Scientist: The target is a DUF1822 domain-containing protein from Cyanobacteriota: MNNEIDKNQQQEEMSSSTLFVFKGSQKDFYRMMSLFEAGELSDLLGIEVLDVGAIVESQLVAQPKVINLSQWFQNNFVEAIQEAWLTLEEVFGKSIRNPAFRSQAVKRAKSIQLGDRTVALILDIAPAENPEISTILGVYPIGSQTYLPENLKLNVYESEETLVELQAPLQSEGMIQELFFLPGEAFRIEVSLGDFKQIENFLLFPTR

The starting nanobody, numbered sequentially like the target, is: EVQLVESGGGLVQAGGSLRLSCVASGIKIRVSTLAWYRQPPGNERDWVATIGVLRSAYADSVKGRFTVSRDNAKNTLYLQMNSLEPEDTATYYCWDRQNKIWGQGTLVTVSS

Predicted starting complex, target first:
Amino acid sequence: MNNEIDKNQQQEEMSSSTLFVFKGSQKDFYRMMSLFEAGELSDLLGIEVLDVGAIVESQLVAQPKVINLSQWFQNNFVEAIQEAWLTLEEVFGKSIRNPAFRSQAVKRAKSIQLGDRTVALILDIAPAENPEISTILGVYPIGSQTYLPENLKLNVYESEETLVELQAPLQSEGMIQELFFLPGEAFRIEVSLGDFKQIENFLLFPTR
Amino acid sequence: EVQLVESGGGLVQAGGSLRLSCVASGIKIRVSTLAWYRQPPGNERDWVATIGVLRSAYADSVKGRFTVSRDNAKNTLYLQMNSLEPEDTATYYCWDRQNKIWGQGTLVTVSS
Repeated sequence: MNNEIDKNQQQEEMSSSTLFVFKGSQKDFYRMMSLFEAGELSDLLGIEVLDVGAIVESQLVAQPKVINLSQWFQNNFVEAIQEAWLTLEEVFGKSIRNPAFRSQAVKRAKSIQLGDRTVALILDIAPAENPEISTILGVYPIGSQTYLPENLKLNVYESEETLVELQAPLQSEGMIQELFFLPGEAFRIEVSLGDFKQIENFLLFPTR
Repeated sequence: EVQLVESGGGLVQAGGSLRLSCVASGIKIRVSTLAWYRQPPGNERDWVATIGVLRSAYADSVKGRFTVSRDNAKNTLYLQMNSLEPEDTATYYCWDRQNKIWGQGTLVTVSS
């Protein structure tokens, strides 16, 4: 959805103006603002620009909510449930096919709708050798589907760095990846199929 | 194939400083979580420090004295050790848990 700064700051929705969102630095914003204030931005872009504004990079459309995984270790799932991270039984029913299960892990799942397809994202976290946290990410079909959609992508980022890029081949029954993080690190998961994507943001804090 | 090669060990007086290097190949240090461990003579390997993409963490016994860092252009992990104590005497190793690769180790001896 909304994903964008309203270039037309008249607070009117869809029918009267178009919003474009650009990712850039603070310097890029000042450059665009300077062009706008000089009346040059409309000519440069070939459209009438009515207003220019900024979104803090952490507030771009890809960052709706950050889930605190330290709460999961304390058996506090209030925030997780509000963001539809449920038990594996709640997402898969009683017959769960998940090769990544570990008996001492805290794990939850979320149904992800990508167009007309739905898949399950599983996050399985456990202490590794101190101070590292083992994180297993899995994507699996749900319901009556045996296979993931072909070309479904699972990407994991930390800041602007790409840690993982997986893509489902034909007849894939799931995708799985283990990563290791430090307390206080944050990561972003992106599950996508064609033009559809879902972004999930996580943070670990030291427990106090 | 992932390989980790440590260097920079040697003999140093108590209170002195030393910098260890770990040159990596087959992985990009920029996006890796790597650790330093040490094995004192006759003892098991102990965790020293870990560097993630955005964070570093240290064992209580080395906090404030040791600093882990990296040089992405040289694909090299560093351990800066200051205010060394005889108890810091050990063979120091790089560790990549994801690929389960240890380096060969570099010996540090701290004399009183």

Colleague: All structures and binding effects here are computed estimates, untested by experiment.

Scientist: Binder Ser56 only grazes target Leu182. Judge the p.Ser56Gly mutant: does predicted binding drop?

Colleague: Yes, it drops sharply, and no reliable complex emerges. So faint a contact doesn't explain that, though glycine may loosen the binder's CDR2 loop.

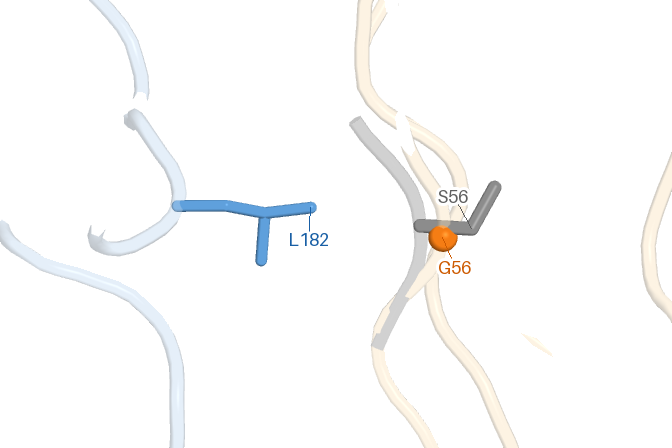
The p.Ser56Gly mutant is overlaid on the earlier pose near target Leu182, with the old side chain gray, the new residue orange and target residues blue. Only one of the repeated predictions is pictured each time, with dashes for its possible hydrogen bonds; only those that persist from model to model count as bonds in the text.

Scientist: In CDR3, Arg97 lies against target Phe180 and forms salt bridges with Glu129 and Glu132. Is modelled binding enhanced by p.Arg97Ile?

Colleague: No, greatly diminished, with no dependable pose. A purely hydrophobic side chain probably suits those two carboxylates poorly.

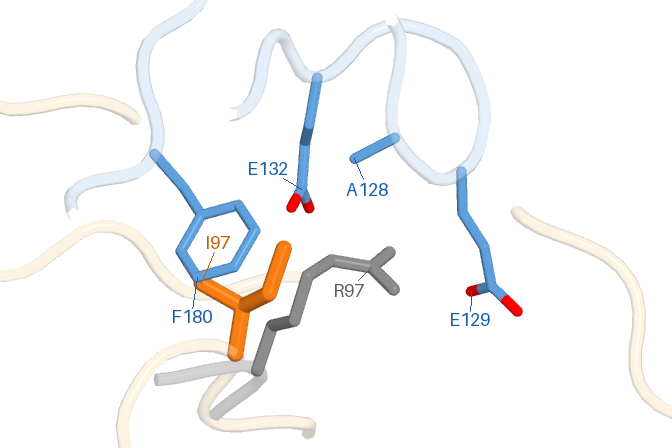
The p.Arg97Ile mutant is overlaid on the earlier pose near target Glu129, Glu132 and Phe180.

Scientist: Back at Ser56, on the fringe of target Leu182, what happens if we go with p.Ser56Leu?

Colleague: Predicted binding gets much weaker, and the binder can't be placed confidently. With glycine also failing, this position may need a small polar side chain.

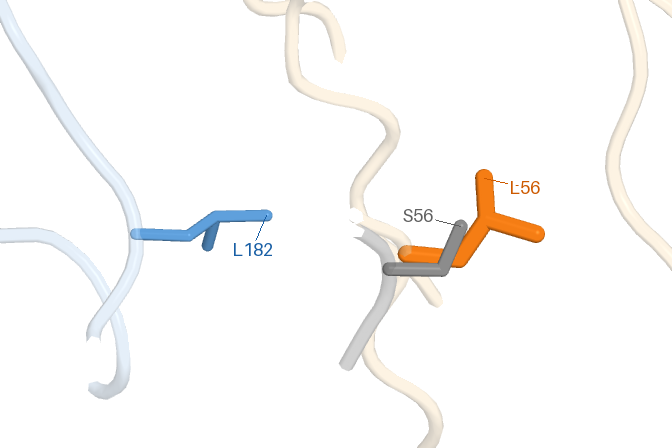
Mutation p.Ser56Leu is shown with target Leu182.

Scientist: Val53 in CDR2 touches target Glu158 and Glu161, and its backbone hydrogen-bonds to Glu185. Does predicted binding drop with p.Val53Tyr?

Colleague: No, it climbs, and this mutant replaces the starting design as the reference. Tyrosine keeps the backbone bond and target Glu158, leaves Glu161, and rests against Leu163, Phe181 and Glu185. Its ring probably fills a partly hydrophobic patch that valine cannot reach. Binder Thr50 also gains a hydrogen bond to target Glu132.

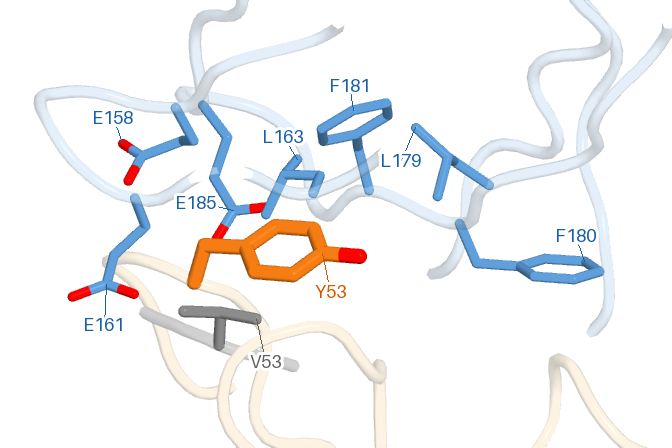
Mutation p.Val53Tyr is shown with target Glu158, Glu161, Leu163, Phe181 and Glu185.

Scientist: Is modelled binding enhanced by p.Tyr53Lys, which replaces that ring between target Leu163, Phe181 and the glutamates?

Colleague: No, diminished. Lysine keeps most contacts and bonds to target Phe180's backbone, but packing against Glu185 goes, as does binder Thr50's hydrogen bond. A flexible chain seems a poor substitute for the ring, despite its complementary charge.

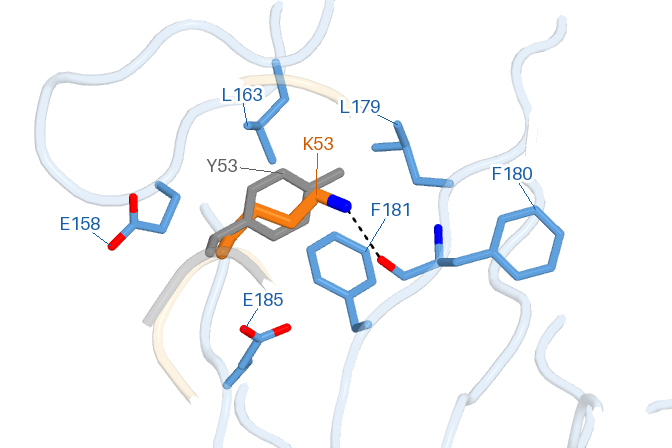
Mutation p.Tyr53Lys is shown with target Glu158, Leu163, Phe180 and Phe181.

Scientist: Ala35 in CDR1 scarcely reaches target Glu132. What happens with p.Ala35Arg?

Colleague: Predicted binding gets weaker. Arginine forms a salt bridge with that glutamate, but binder Arg97 stops packing against it. The two arginines may compete for one partner.

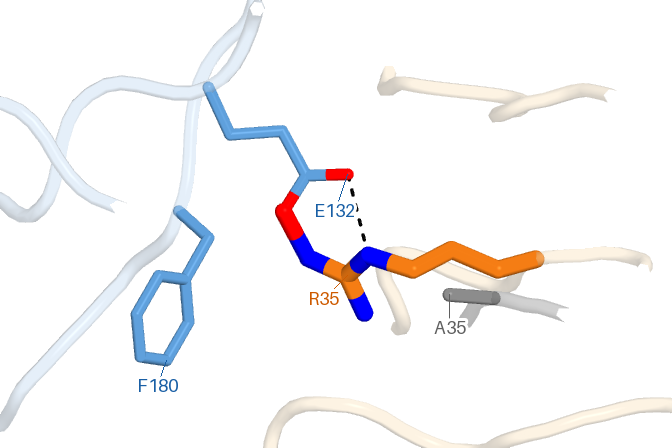
Mutation p.Ala35Arg is shown with target Glu132 and Phe180.

Scientist: Gly52 in CDR2 brushes target Leu182 and Glu185. Judge p.Gly52Leu: does computed binding drop?

Colleague: Yes, steeply, leaving no trustworthy pose. There is probably no room for leucine, or the loop needs glycine's backbone freedom.

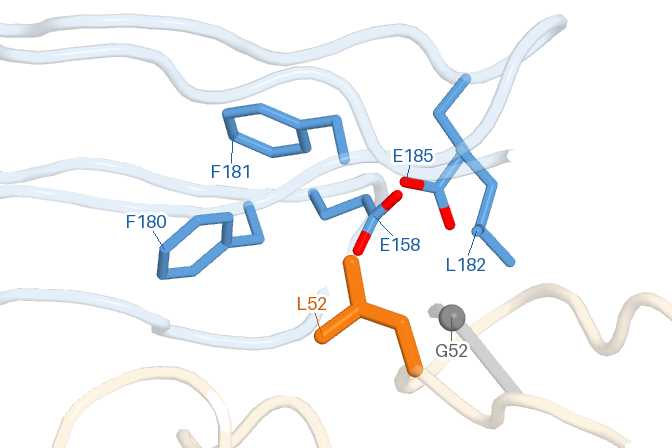
Mutation p.Gly52Leu is shown with target Leu182 and Glu185.

Scientist: Thr33 in CDR1 touches target Glu132 and Phe180, bonding to the latter's backbone, while binder Arg97 pairs with target Glu129 and Glu132. Is predicted binding enhanced by p.Thr33Lys + p.Arg97Leu?

Colleague: No, greatly diminished, without a reliable complex. Leucine may repeat isoleucine's problem at 97, but neither mutation can be blamed alone.

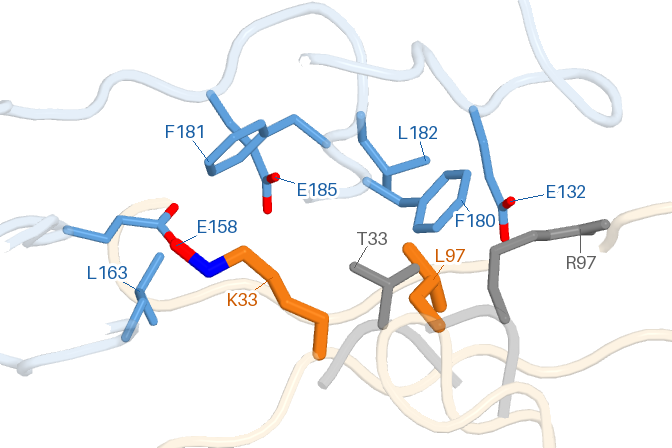
Mutations p.Thr33Lys + p.Arg97Leu are shown with target Glu132 and Phe180.

Scientist: Thr50 in CDR2 touches target Leu182 and bonds to Glu132, while binder Thr33 holds target Phe180. What happens with p.Thr33Met + p.Thr50Arg?

Colleague: Modelled binding weakens. Methionine reaches target Leu182 but loses the backbone bond; arginine leaves Leu182 and forms salt bridges with Glu129 and Glu132. The added charge pairs apparently don't repay what the two mutations cost together.

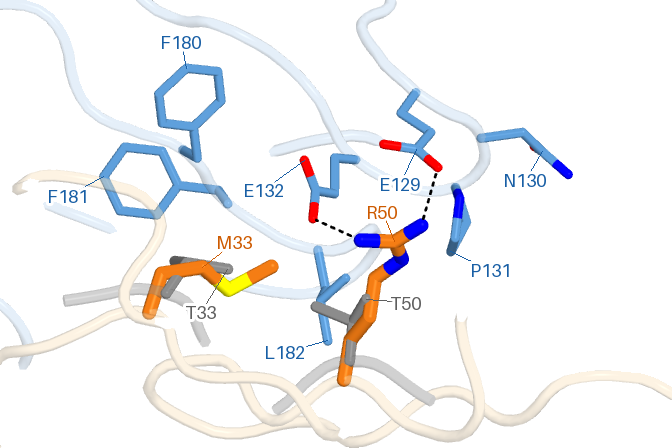
Mutations p.Thr33Met + p.Thr50Arg are shown with target Glu129, Glu132, Phe180 and Leu182.

Scientist: Arg55 in CDR2 lies along target Leu182, Gly184 and Glu185. Does predicted binding drop with p.Arg55Phe?

Colleague: No, it holds about steady, and the reference keeps arginine. Phenylalanine loses target Leu182 but retains the other two and the backbone bond to Glu185, suggesting that positive charge is dispensable here.

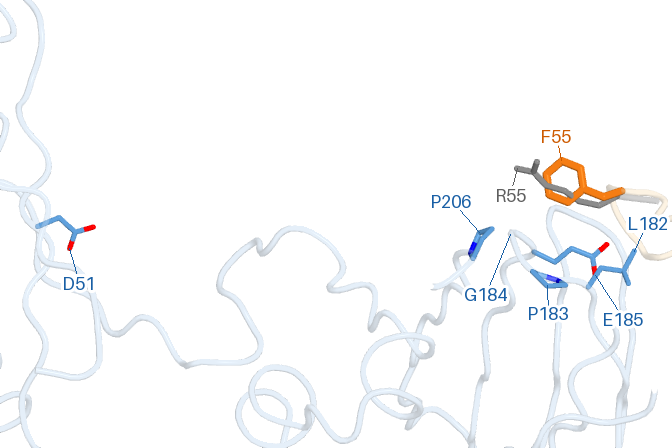
Mutation p.Arg55Phe is shown with target Leu182, Gly184 and Glu185.

Scientist: Neighbouring Leu54 sits against target Glu158 and Glu185. Is computed binding enhanced by p.Leu54Ser?

Colleague: Yes, enhanced, making this the reference. Serine hydrogen-bonds to target Glu158 and keeps the backbone bond to Glu185, although binder Thr50 loses its bond to target Glu132. A hydroxyl probably suits this acidic spot better than a hydrocarbon.

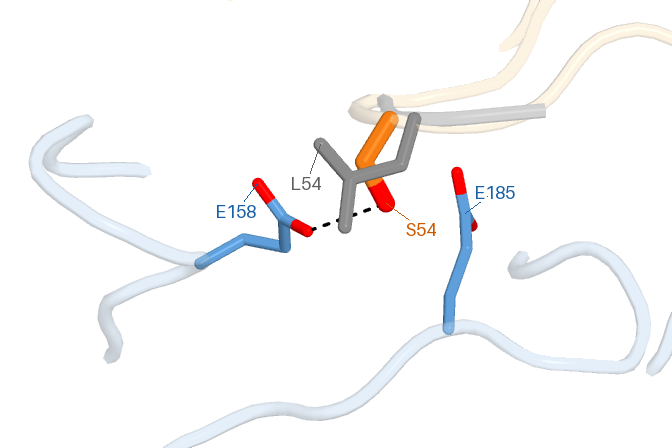
Mutation p.Leu54Ser is shown with target Glu158 and Glu185.

Scientist: Binder Arg97 now touches target Glu129 and Phe180 and forms a salt bridge only with Glu132. What happens with p.Arg97Thr?

Colleague: Nothing really; predicted binding is roughly unchanged, so arginine stays. Threonine hydrogen-bonds to target Glu132 and still meets Phe180. Set beside isoleucine's earlier result, this suggests that a polar partner for the glutamate matters more than a charged one.

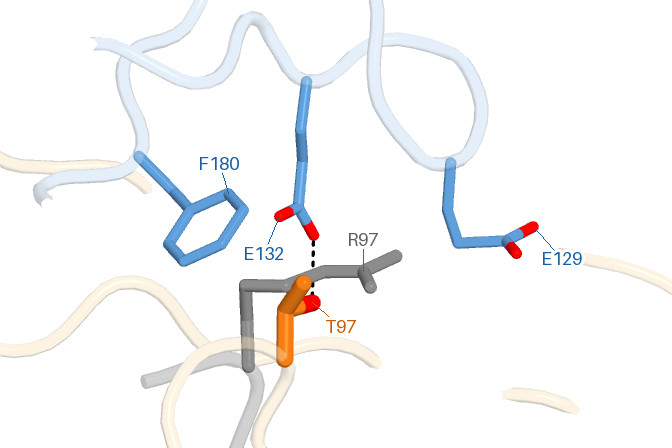
Mutation p.Arg97Thr is shown with target Glu129, Glu132 and Phe180.

Scientist: Binder Thr33 still contacts target Glu132 and Phe180, and binder Ser56 skims target Leu182. Judge p.Thr33Tyr + p.Ser56Thr: does modelled binding drop?

Colleague: No, it climbs, and both mutations join the reference. Tyrosine gives up the bond to target Phe180's backbone, bonds to Glu132, and spreads over Phe180, Phe181 and Leu182. Binder Thr56 remains peripheral. The contacts point toward the ring, but the two effects aren't separated.

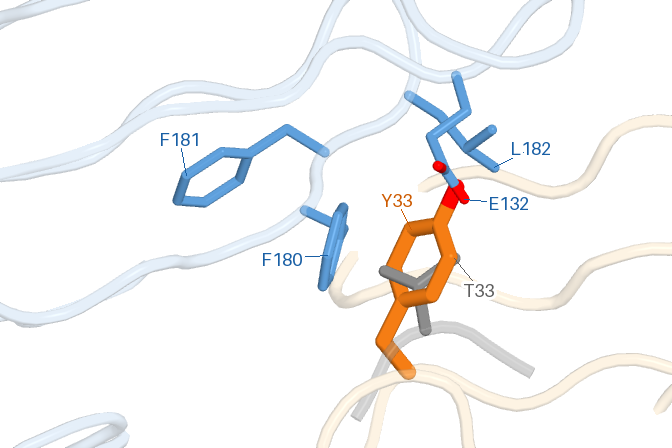
Mutation p.Thr33Tyr is shown with target Glu132, Phe180, Phe181 and Leu182.

Scientist: Binder Tyr33 and Tyr53 both touch target Phe181. Is predicted binding enhanced by reverting them, with p.Tyr33Thr + p.Tyr53Val?

Colleague: No, diminished. Threonine regains its bond to target Phe180's backbone and valine returns to Glu161, but neither reaches Phe181. The pair's broader hydrophobic coverage probably matters.

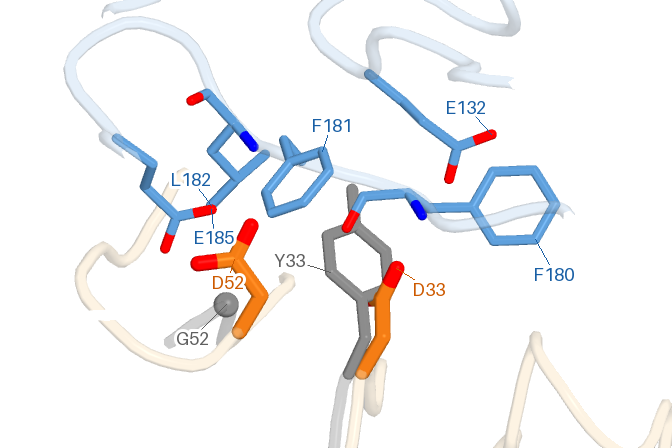
The p.Tyr33Asp + p.Gly52Asp mutant is overlaid on the earlier pose near target Glu132, Leu182 and Glu185.

Scientist: One mutant comes just before that reversion, on the same reference. With binder Tyr33 bonded to target Glu132 and binder Gly52 close to target Glu185, what happens with p.Tyr33Asp + p.Gly52Asp?

Colleague: Predicted binding gets much weaker, and unlike the reversion, it has no credible pose. Two new carboxylates probably repel the acidic surface, though losing the ring or crowding position 52 could also contribute.

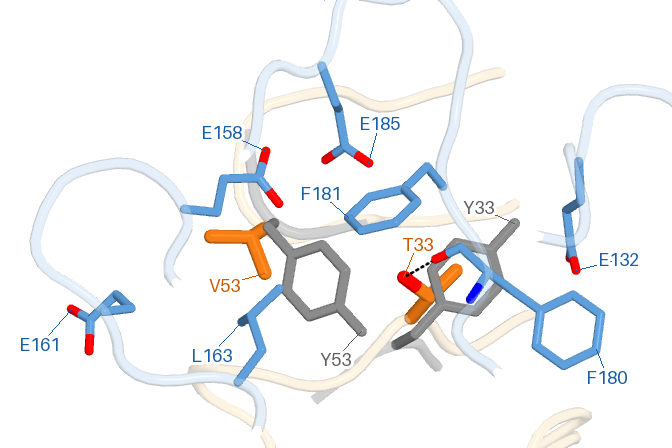
The reversion p.Tyr33Thr + p.Tyr53Val is shown with target Glu161, Phe180 and Phe181.

Scientist: Binder Thr50 now rests only against target Leu182. Does computed binding drop with p.Thr50Gly?

Colleague: Yes, it drops. Glycine hardly reaches that leucine, and binder Tyr33 loses target Phe181. Threonine may both supply packing and support the ring.

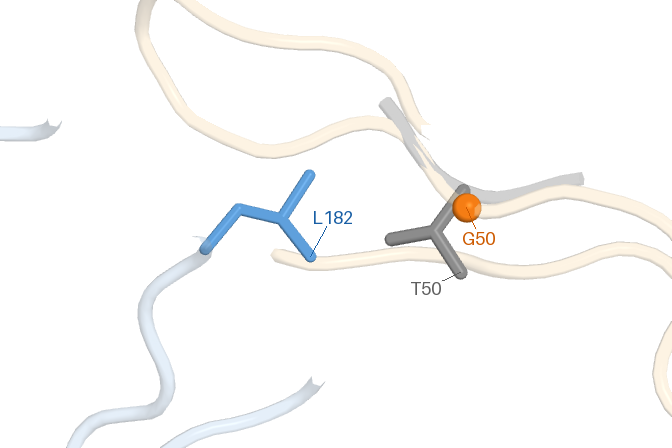
Mutation p.Thr50Gly is shown with target Leu182.

Scientist: Binder Tyr53 nestles among target Glu158, Leu163, Phe181 and Glu185. Is modelled binding enhanced by p.Tyr53Trp?

Colleague: No, diminished. Tryptophan keeps those contacts and adds a bond to target Phe180's backbone, but binder Val31 loses target Leu163. The larger ring may crowd its neighbour.

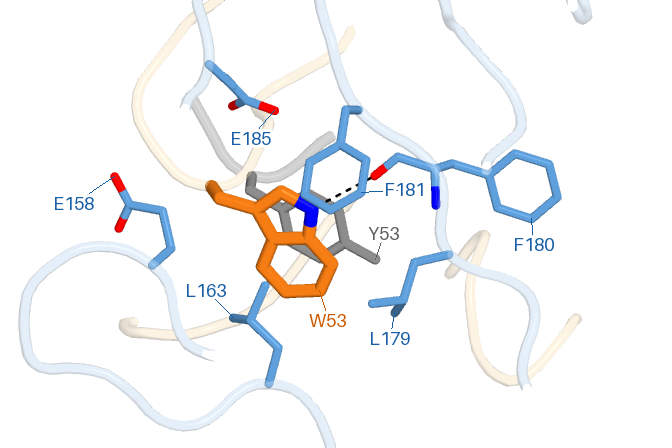
Mutation p.Tyr53Trp is shown with target Glu158, Leu163, Phe180 and Phe181.

Scientist: And what happens to that tyrosine's hold on the same patch with p.Tyr53Ala?

Colleague: Predicted binding gets much weaker. Alanine retains only target Glu158 and the backbone bond to Glu185, and binder Tyr33 loses its bond to target Glu132. Emptying the patch probably unsettles nearby contacts too.

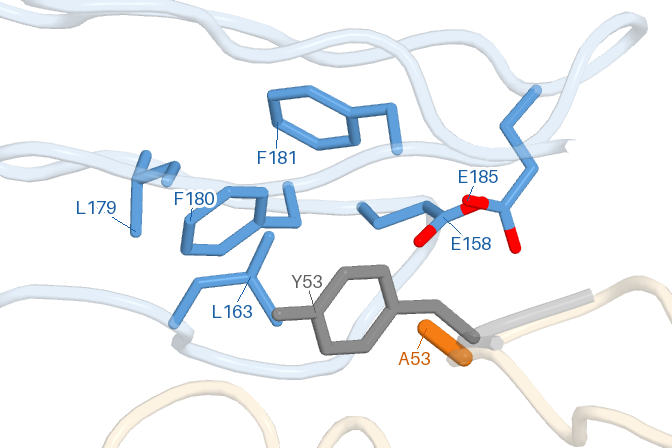
Mutation p.Tyr53Ala is shown with target Glu158, Leu163, Phe181 and Glu185.

Scientist: Which design is best overall?

Colleague: The one carrying p.Thr33Tyr + p.Val53Tyr + p.Leu54Ser + p.Ser56Thr, with a confidently modelled interface and far better predicted binding than the start: EVQLVESGGGLVQAGGSLRLSCVASGIKIRVSYLAWYRQPPGNERDWVATIGYSRTAYADSVKGRFTVSRDNAKNTLYLQMNSLEPEDTATYYCWDRQNKIWGQGTLVTVSS

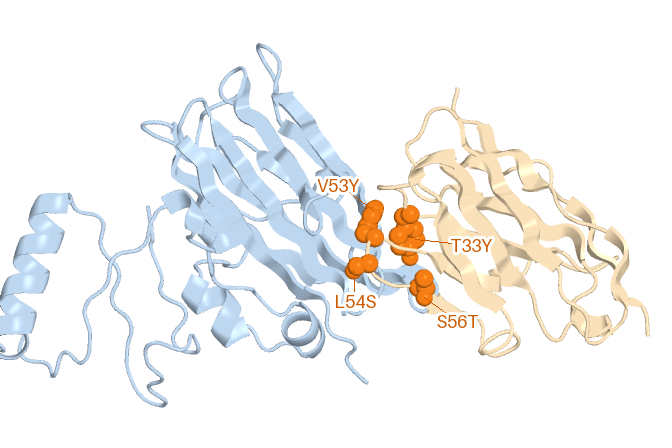
The final complex shows the target in pale blue and the binder in pale orange, with changed side chains as orange spheres.

Scientist: So what does this target want from a binder?

Colleague: The predictions favor covering its hydrophobic Leu163 and Phe180 to Leu182 while offering polar partners to the surrounding glutamates. On the binder, that means tyrosine at 53, ahead of smaller, larger or charged alternatives, and probably tyrosine at 33, introduced alongside Thr56. They also favor serine at 54, threonine at 50, glycine at 52, a small hydroxyl side chain at 56, and arginine or threonine at 97. Position 55 tolerates phenylalanine, and the backbone of 53 to 55 holds target Glu185.

They disfavor leucine at 52 or 56, purely hydrophobic residues at 97, and paired aspartates at 33 and 52. Although the site is acidic, no mutant introducing lysine or arginine improves predicted binding.